# Shaping a nanobody against a Prevotella cyclic nucleotide-binding protein

The target is a cyclic nucleotide-binding domain-containing protein from Prevotella.

Target sequence: MLQIYNKLLELPLFLGIDRADLAQIVDKTRFGFLKLEPNQTLVEENQKCQLLYFLMSGQMIAQTHSDNRRYSIIEQFHAPNIIQAEHFFGFSQRYTKTFTARTDCSLLSLDKNEVLRLASQHLIFQLNLLGTLATGSQRGSRILWHNEPTTLREQFVRFVVQRCMRPAGEKTINIRMKDLAAELHAPRLNISSLLNSLQADNLLTLSRGRIVIPALEKLIQE

Starting nanobody, numbered sequentially: QLQLVESGGGLVQAGGSLRLSCTASGRTSLMGWFRQGPGKEREFVARILEFLDFIYYADSVKGRFTISRDNAKNTLYLQMNSLKSEDTAVYYCAAPGVEFRLSSGDYDSWGKGTRVTVSS

Folding the sequences together gives this model.
């Protein structure tokens, strides 16, 4: 198999595509290629989704602001990956996160016509795309049916998890204590006590207006 | 927009070797060599994709020609060995625009060419 086939098979949407289809894809599909240096921005919050990007190598960060912009969350984003495929279609086709290179990054892109052509011509690509969108929809619809948290710790964990792309890895939360107290509907002193306890357990690090969770999965597991 | 300048062409006896160079004015992820023989259409020779190390040769040159790239210098090379009279052509360096098909490419930047003549 050509080296390009191995690279494509690592990417979301291309998983499981056979050699005959890969050969046709490589032959007929118009790809864009982009390299980013550290600190360069790929796309910004509210930018129109005109290209579907795949991160082929490197690491990025993804930052999301609350609607009132009083807080933001930064997550790590590692290759191989795809940039917000769920926002490429539907009624609102805009990125909800700003993606910035943390290392040298190599990205592959497809415009909308190429994505639609691939989905129409290659059943596995179509099924992967549908699966990605369906899984995102299922995750969103289940949030309303989760049990209400019974402790402040559980409220804090849910607040973070619901705002993250995945429930693992390093998260940076840029939030003032008063705004976190408002979001959790809890007294400021109780929030401060909880966060200091979690820092004492090495589950997070506090600084002015900032919470760093080095491994969200450890915080989840209690 | 992207400027491509070929060099290294000349006269060589059949069975001989020649090395072509192409310097690009800027960074590009794909570069290729094409050629046009007397009275023939321009044809693909070889191409290389920078960060995937993907190399593709036309069947007519496979095993005799080697494409390579110096990314620091934005320079593409074509090492031509075991040259035949059929290899006589003007050789062009080409690069695509922002979006392109990997196998065929949509080349929109072309050099002026360098002449290779293979004598018997």
């Amino acid at each position: 198999m050509l080296q390009i086939y191995n690279k494509l098979l690592e990417l979301p949407l291309f998983l499981g595509i056979d050699r005959a289809d890969l050969a046709q894809i490589v032959d007929k599909t118009r790809f864009g290629f982009l390299k980013l240096e550290p600190n360069q921005t790929l796309v910004e919050e509210n930018q129109k989704c005109q290209l579907l990007y795949f991160l082929m190598s490197g690491q990025m960060i993804a930052q999301t602001h609350s609607d009132n912009r009083r807080y933001s969350i930064i997550e790590q984003f590692h290759a191989p990956n795809i940039i917000q495929a769920e926002h490429f279609f539907g009624f609102s086709q805009r990125y909800t996160k700003t993606f910035t290179a943390r290392t040298d990054c190599s990205l592959l892109s497809l415009d909308k016509n190429e994505v639609l052509r691939l989905a129409s011509q290659h059943l596995i690509f179509q099924l992967n795309l549908l699966g990605t969108l369906a899984t995102g929809s299922q995750r969103g619809s289940r949030i309303l049916w989760h049990n209400e948290p019974t402790t402040l710790r559980e409220q804090f964990v849910r607040f973070v998890v619901q705002r993250c792309m995945r429930p693992a890895g390093e998260k940076t939360i840029n939030i003032r204590m008063k705004d976190l107290a408002a979001e959790l509907h809890a007294p400021r002193l109780n929030i401060s006590s909880l966060l200091n306890s979690l820092q004492a357990d090495n589950l997070l690090t506090l600084s002015r207006g900032r919470i760093v969770i080095p491994a969200l999965e450890k915080l989840i597991q209690e | 927009q992207l400027q491509l300048v070929e060099s290294g062409g000349g006269l060589v006896q059949a069975g001989g070797s020649l090395r072509l160079s192409c310097t690009a004015s800027g960074r590009t992820s794909l570069m290729g060599w094409f050629r046009q023989g007397p009275g023939k259409e321009r044809e693909f020779v070889a191409r290389i994709l920078e960060f995937l190390d993907f190399i593709y040769y036309a069947d007519s040159v496979k095993g005799r020609f080697t494409i390579s790239r110096d990314n620091a210098k934005n320079t593409l090379y074509l090492q031509m060995n075991s040259l035949k009279s059929e290899d006589t052509a003007v050789y062009y360096c080409a690069a695509p625009g922002v979006e392109f098909r990997l196998s065929s490419g949509d080349y929109d930047s072309w050099g002026k060419g360098t002449r290779v003549t293979v004598s018997s």

Nothing here was measured in an experiment: all structures and binding effects are computed predictions.

## CDR2 and the far end of CDR3

Problem: What happens on changing phenylalanine 51 to isoleucine in CDR2, the nanobody's second binding loop?

Solution: The predicted effect is negative. An aromatic ring gives way to a smaller, branched side chain, but neither version settles reliably on the target, so contacts cannot explain why.

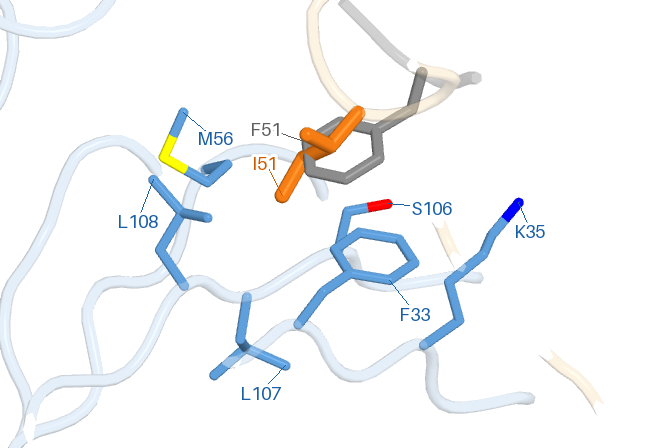
Phenylalanine 51 to isoleucine, with the old side chain gray, the new one orange, and target residues including Phe33, Lys35 and Met56 blue. These views use one predicted model apiece and draw its polar contacts as dashes; the text counts only contacts that most of the models share.

Problem: In the third loop, CDR3, what does aspartate 106 to glutamate do?

Solution: It gives a poorer predicted binder than the start. The same charge reaches one carbon farther, and the binding position remains uncertain.

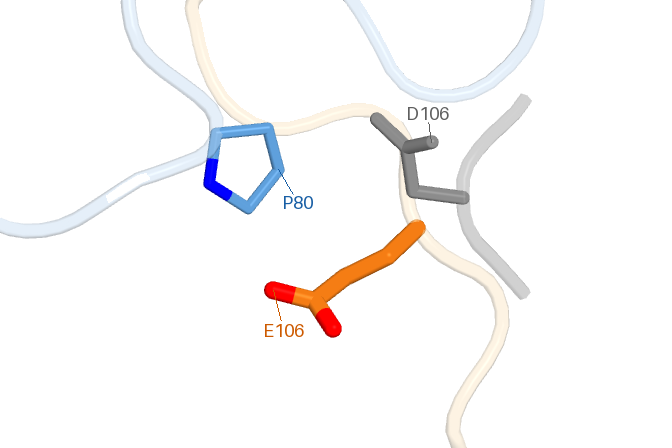
Aspartate 106 to glutamate near target Pro80, with the old binder overlaid on the new pose.

Problem: How does CDR2 take leucine 52 to tyrosine together with aspartate 53 to serine?

Solution: By the model, this design is less likely to bind. It adds a ring and removes a charge, but shows no dependable interface, and neither replacement can be singled out.

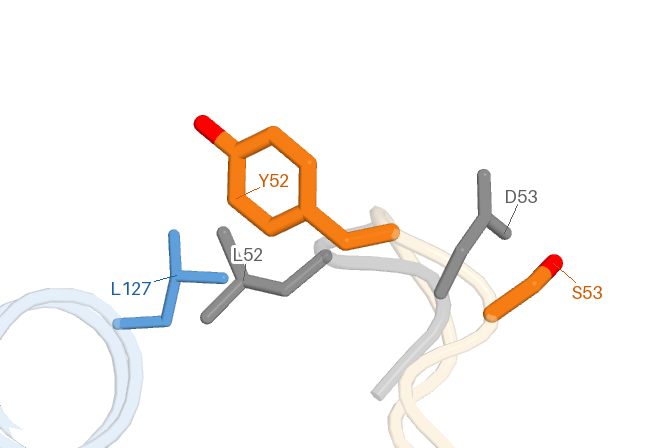
Leucine 52 to tyrosine and aspartate 53 to serine, with target Leu127 and the old binder superimposed on the new pose.

Problem: What about aspartate 53 to glutamine alone?

Solution: The nanobody is predicted to bind more weakly, so the start remains the working design. A longer, neutral amide replaces the acid, with no trustworthy contacts to interpret.

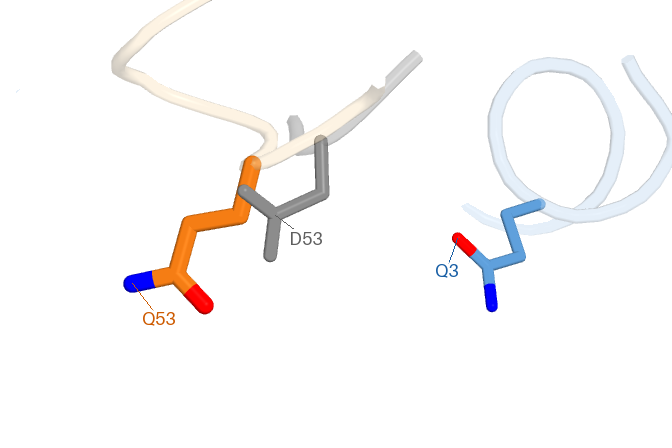
Aspartate 53 to glutamine beside target Gln3.

## The middle of CDR3

Problem: What follows from glutamate 99 to tyrosine plus leucine 102 to alanine?

Solution: The pair has a negative predicted effect. One position trades charge for a ring while the other loses hydrophobic bulk; with the placement unresolved, the cause is unclear.

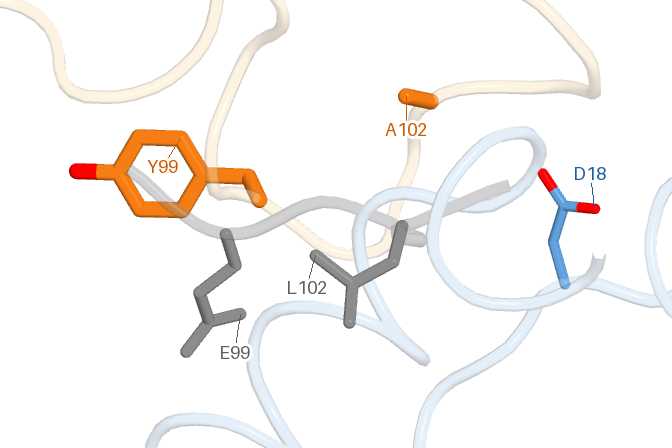
Glutamate 99 to tyrosine and leucine 102 to alanine, with target Asp18 and the old binder overlaid on the new pose.

Problem: How does reversing a charge, glutamate 99 to arginine, compare with the working design?

Solution: It is far more likely to bind, by the model, and becomes the working design. The nanobody now takes a defined position, with Arg99 lying against target Phe31 and forming a salt bridge with target Asp111. Glutamate was plausibly repelled by that acidic neighbourhood, whereas arginine offers both a complementary charge and a long stem to rest against the ring.

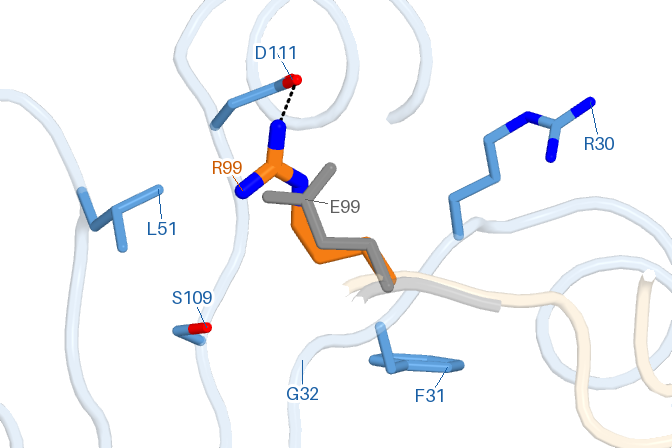
Glutamate 99 to arginine among target residues including Phe31, Ser109 and Asp111.

## Across the three loops

Problem: In CDR2, what is the effect of phenylalanine 51 to isoleucine with phenylalanine 54 to aspartate?

Solution: The result is a better predicted binder, and both replacements are kept. Ile51 occupies the ring's former site against target Phe33, Lys35, Met56 and Ser106. Where Phe54 only grazed target Gln3, Asp54 sits against it and hydrogen-bonds to the backbone of target Met1. An acid may suit this spot because the start of a helix exposes backbone NH groups.

Elsewhere, binder Glu50 gains a salt bridge to target Lys35 and binder Leu52 meets target Ile4, although Arg99 loses its salt bridge. Isoleucine alone was unfavorable in the starting design, so its own contribution is uncertain.

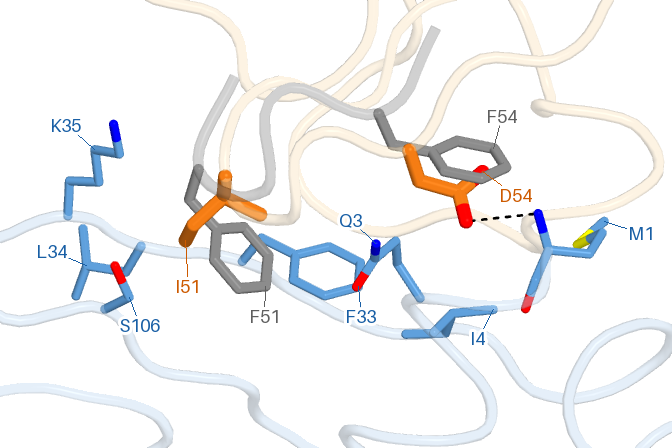
Phenylalanine 51 to isoleucine and phenylalanine 54 to aspartate, with target residues including Met1, Gln3, Phe33 and Lys35.

Problem: What comes of arginine 27 to lysine in CDR1 and valine 98 to glutamate in CDR3?

Solution: This design is predicted to bind more tightly, and both replacements carry forward. The local contacts do not explain it: Lys27 gives up arginine's salt bridge to target Glu37, and Glu98, like valine, only skims target Phe31, Gly32 and Phe33. Farther away, binder Asp54 gains hydrogen bonds to the backbone of target Gln3 and Ile4, perhaps reflecting better seating on that helix.

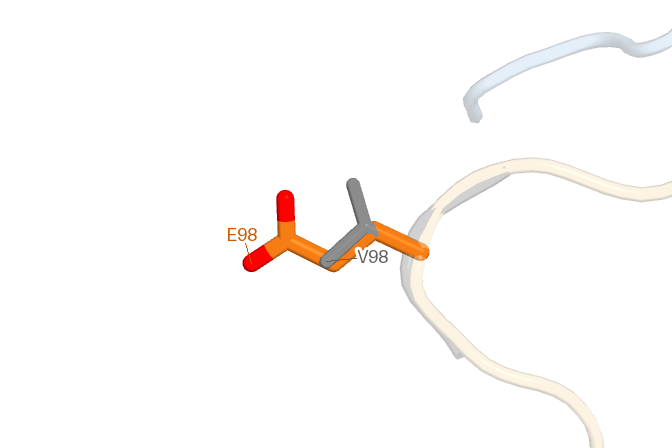
Valine 98 to glutamate, with no target residue near enough to draw.

Problem: How does the working design respond to isoleucine 51 to leucine and phenylalanine 100 to serine?

Solution: Predicted binding weakens, and neither is kept. Leu51 shifts from target Leu34 and Lys35 toward Leu107 and Leu108. Ser100 preserves the main-chain hydrogen bond to target Phe31 and still touches Phe33, but probably covers it less well than a ring. Binder Arg101 also slips from target Thr29 and Arg30 toward Asp27. Either replacement could be responsible.

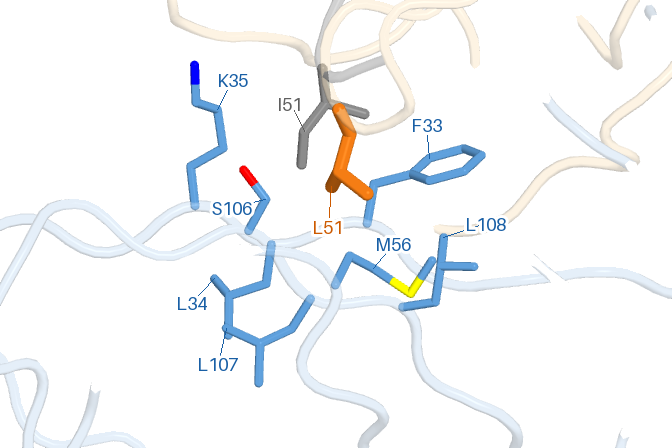
Isoleucine 51 to leucine, with target residues including Phe33, Leu34, Lys35, Leu107 and Leu108.

## CDR3 and the target surface around Phe31

Problem: What do glutamate 98 to glycine and arginine 99 to glutamate do together?

Solution: They make a poorer predicted binder and are dropped. In the working design, Arg99 lies against target Phe31 and Leu110 and hydrogen-bonds to both the side chain and backbone of target Ser109. Glu99 touches target Arg30 and Phe31 but lacks those bonds, and binder Asp54 loses its hold on the helix. An acid near target Asp111 is a likely liability, though Gly98, which makes no lasting contact, may also loosen the loop.

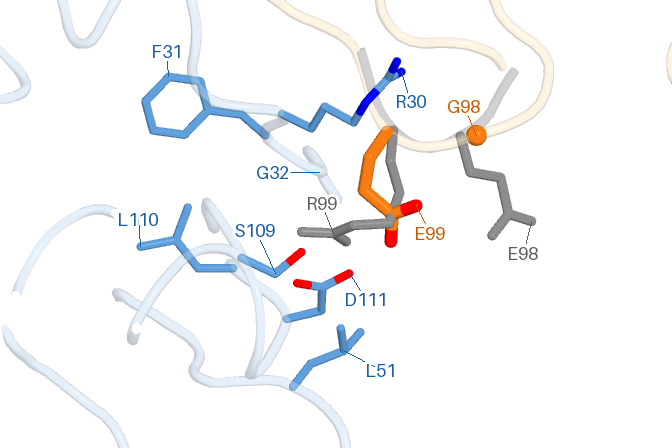
Glutamate 98 to glycine and arginine 99 to glutamate, with target residues including Arg30, Phe31, Ser109 and Asp111.

Problem: And glutamate 98 to tyrosine with arginine 99 to leucine?

Solution: Predicted binding is about the same, so the working design stays. Tyr98 engages much more than glutamate did, contacting target Gly32, Phe33 and Leu51 and hydrogen-bonding to Ser109. Leu99 rests against target Phe31 and Asp111 without arginine's hydrogen bonds, and binder Glu50 loses its salt bridge. The gains may offset the losses, with tyrosine taking over part of arginine's role.

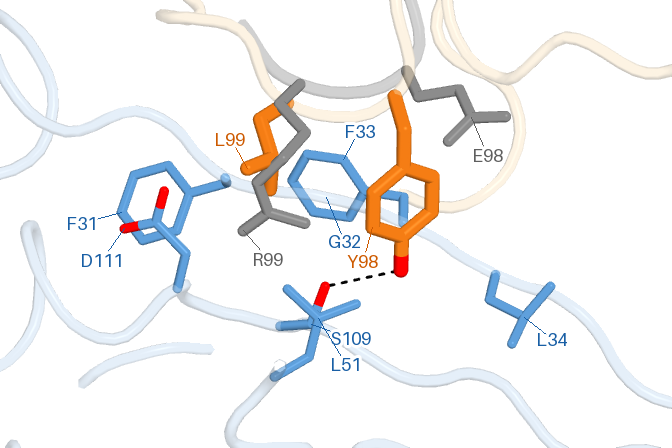
Glutamate 98 to tyrosine and arginine 99 to leucine, with target residues including Phe31, Phe33, Leu51 and Ser109.

Problem: Where does glutamate 98 to asparagine, combined with phenylalanine 100 to isoleucine, leave the design?

Solution: It is far less likely to bind, by the model, and is set aside. Asn98 stays as peripheral as glutamate, while Ile100 retains the backbone bond to target Phe31 and the contact with Phe33. Binder Ser103 no longer rests against target Asp27, but such modest shifts hardly explain the drop. Isoleucine, branched close to the backbone, may fit less well than a flat ring.

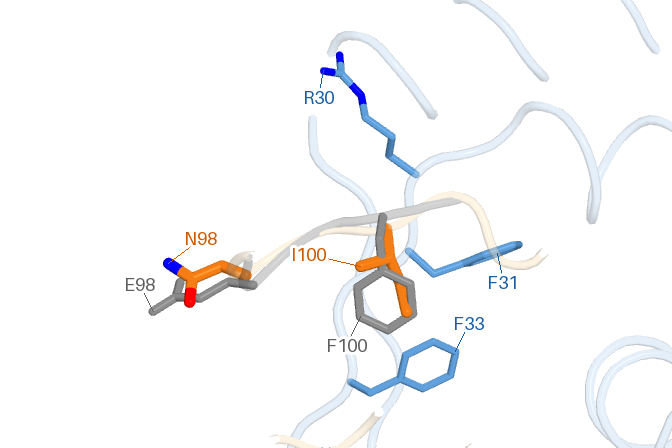
Glutamate 98 to asparagine and phenylalanine 100 to isoleucine, with target Arg30, Phe31 and Phe33.

Problem: What if phenylalanine 100 to isoleucine is paired with aspartate 106 to serine?

Solution: The predicted effect is strongly negative, and the working design stands. Ile100 again keeps the ring's partners, but Ser106 loses aspartate's salt bridge to target Arg30 and finds no stable substitute. Both large drops share Ile100, which suggests that phenylalanine matters here, although no design changes that position alone.

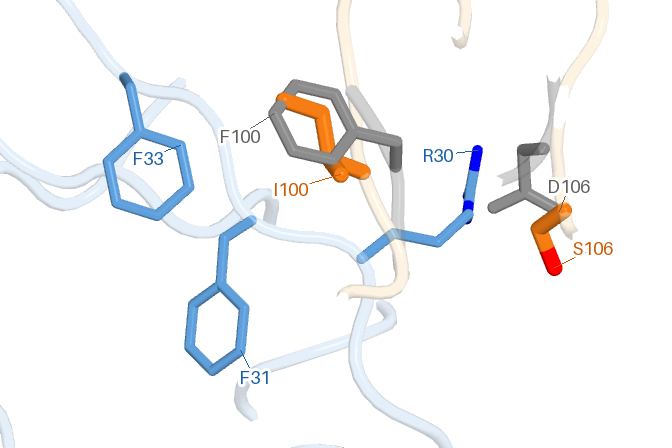
Phenylalanine 100 to isoleucine and aspartate 106 to serine, with target Arg30, Phe31 and Phe33.

## CDR1 and its neighbouring loops

Problem: How do serine 29 to tyrosine in CDR1 and arginine 101 to glutamine in CDR3 fare?

Solution: The design is predicted to bind more weakly and is not adopted. Ser29 only brushed target Phe33, whereas Tyr29 lies along Phe33, Leu34 and Lys35, hydrogen-bonding to the lysine's backbone. Gln101 removes a positive charge close to target Arg30 and bonds to the backbone of target Lys28, but loses Thr29. These mostly attractive changes do not account for the result: added contacts need not improve a design.

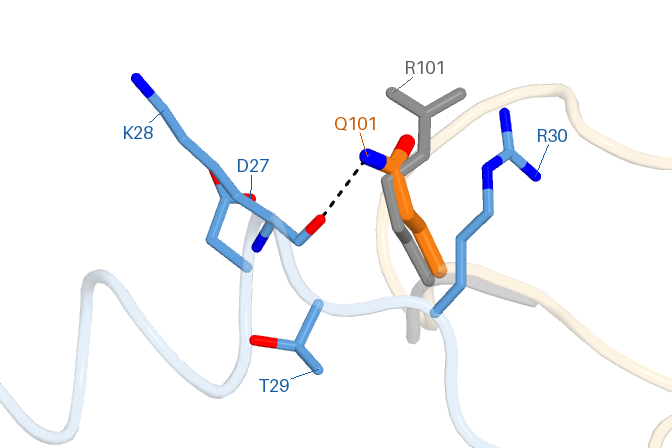
Arginine 101 to glutamine beside target Asp27, Lys28, Thr29 and Arg30.

Problem: What results from serine 29 to asparagine with isoleucine 51 to phenylalanine?

Solution: This is a poorer predicted binder, so neither replacement is retained. Asn29 gains a hydrogen bond to the backbone of target Phe33, and Phe51 trades target Leu34 for Leu107. Although binder Arg99 regains its salt bridge, binder Leu52 leaves target Met56, and Asp54 loses packing against target Gln3 and its bond to Ile4. The larger ring may displace its CDR2 neighbours, but asparagine could also contribute.

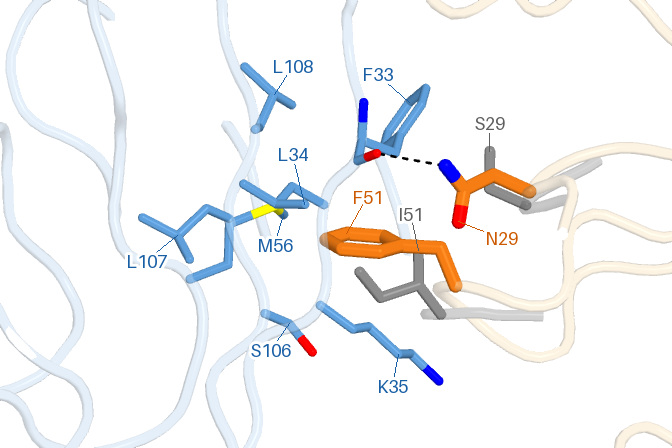
Serine 29 to asparagine and isoleucine 51 to phenylalanine, with target residues including Phe33, Lys35, Met56 and Leu107.

## The whole interface

The best design carries arginine 27 to lysine, phenylalanine 51 to isoleucine, phenylalanine 54 to aspartate, valine 98 to glutamate and glutamate 99 to arginine. It is a far better predicted binder than the start, with a confidently modelled interface.

Final sequence: QLQLVESGGGLVQAGGSLRLSCTASGKTSLMGWFRQGPGKEREFVARILEILDDIYYADSVKGRFTISRDNAKNTLYLQMNSLKSEDTAVYYCAAPGERFRLSSGDYDSWGKGTRVTVSS

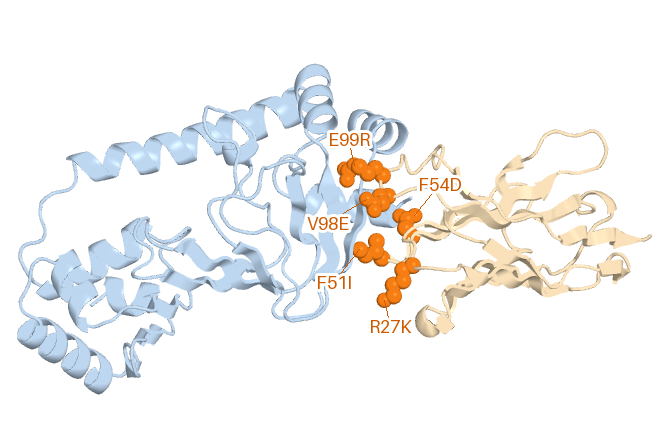
The final complex, with the target pale blue, the binder pale orange and side chains that differ from the start as orange spheres.

The predictions favor a CDR3 that runs alongside target Phe31. Binder Arg99 has the clearest support, covering that ring and bonding to target Ser109, though tyrosine at 98 with leucine at 99 does comparably. They also favor aromatic Phe100, which pairs its backbone with target Phe31 and meets Phe33, and acidic Asp106 opposite target Arg30. Between them, binder Arg101 follows target residues 28 to 30, Leu102 covers target Ile4 and Val26, and Ser103 bonds to target Asp27.

In CDR2, the favored pattern is aliphatic Leu49, Ile51 and Leu52 over the target's Phe33, Met56 and Ile4, with acidic Glu50 facing target Lys35 and Asp54 at the start of the target's first helix.

The predictions argue most directly against glutamate at binder position 99. From paired replacements, they also discourage losing the ring at 100 or the acid at 106, and exchanging Ile51 for leucine or phenylalanine once this interface has formed.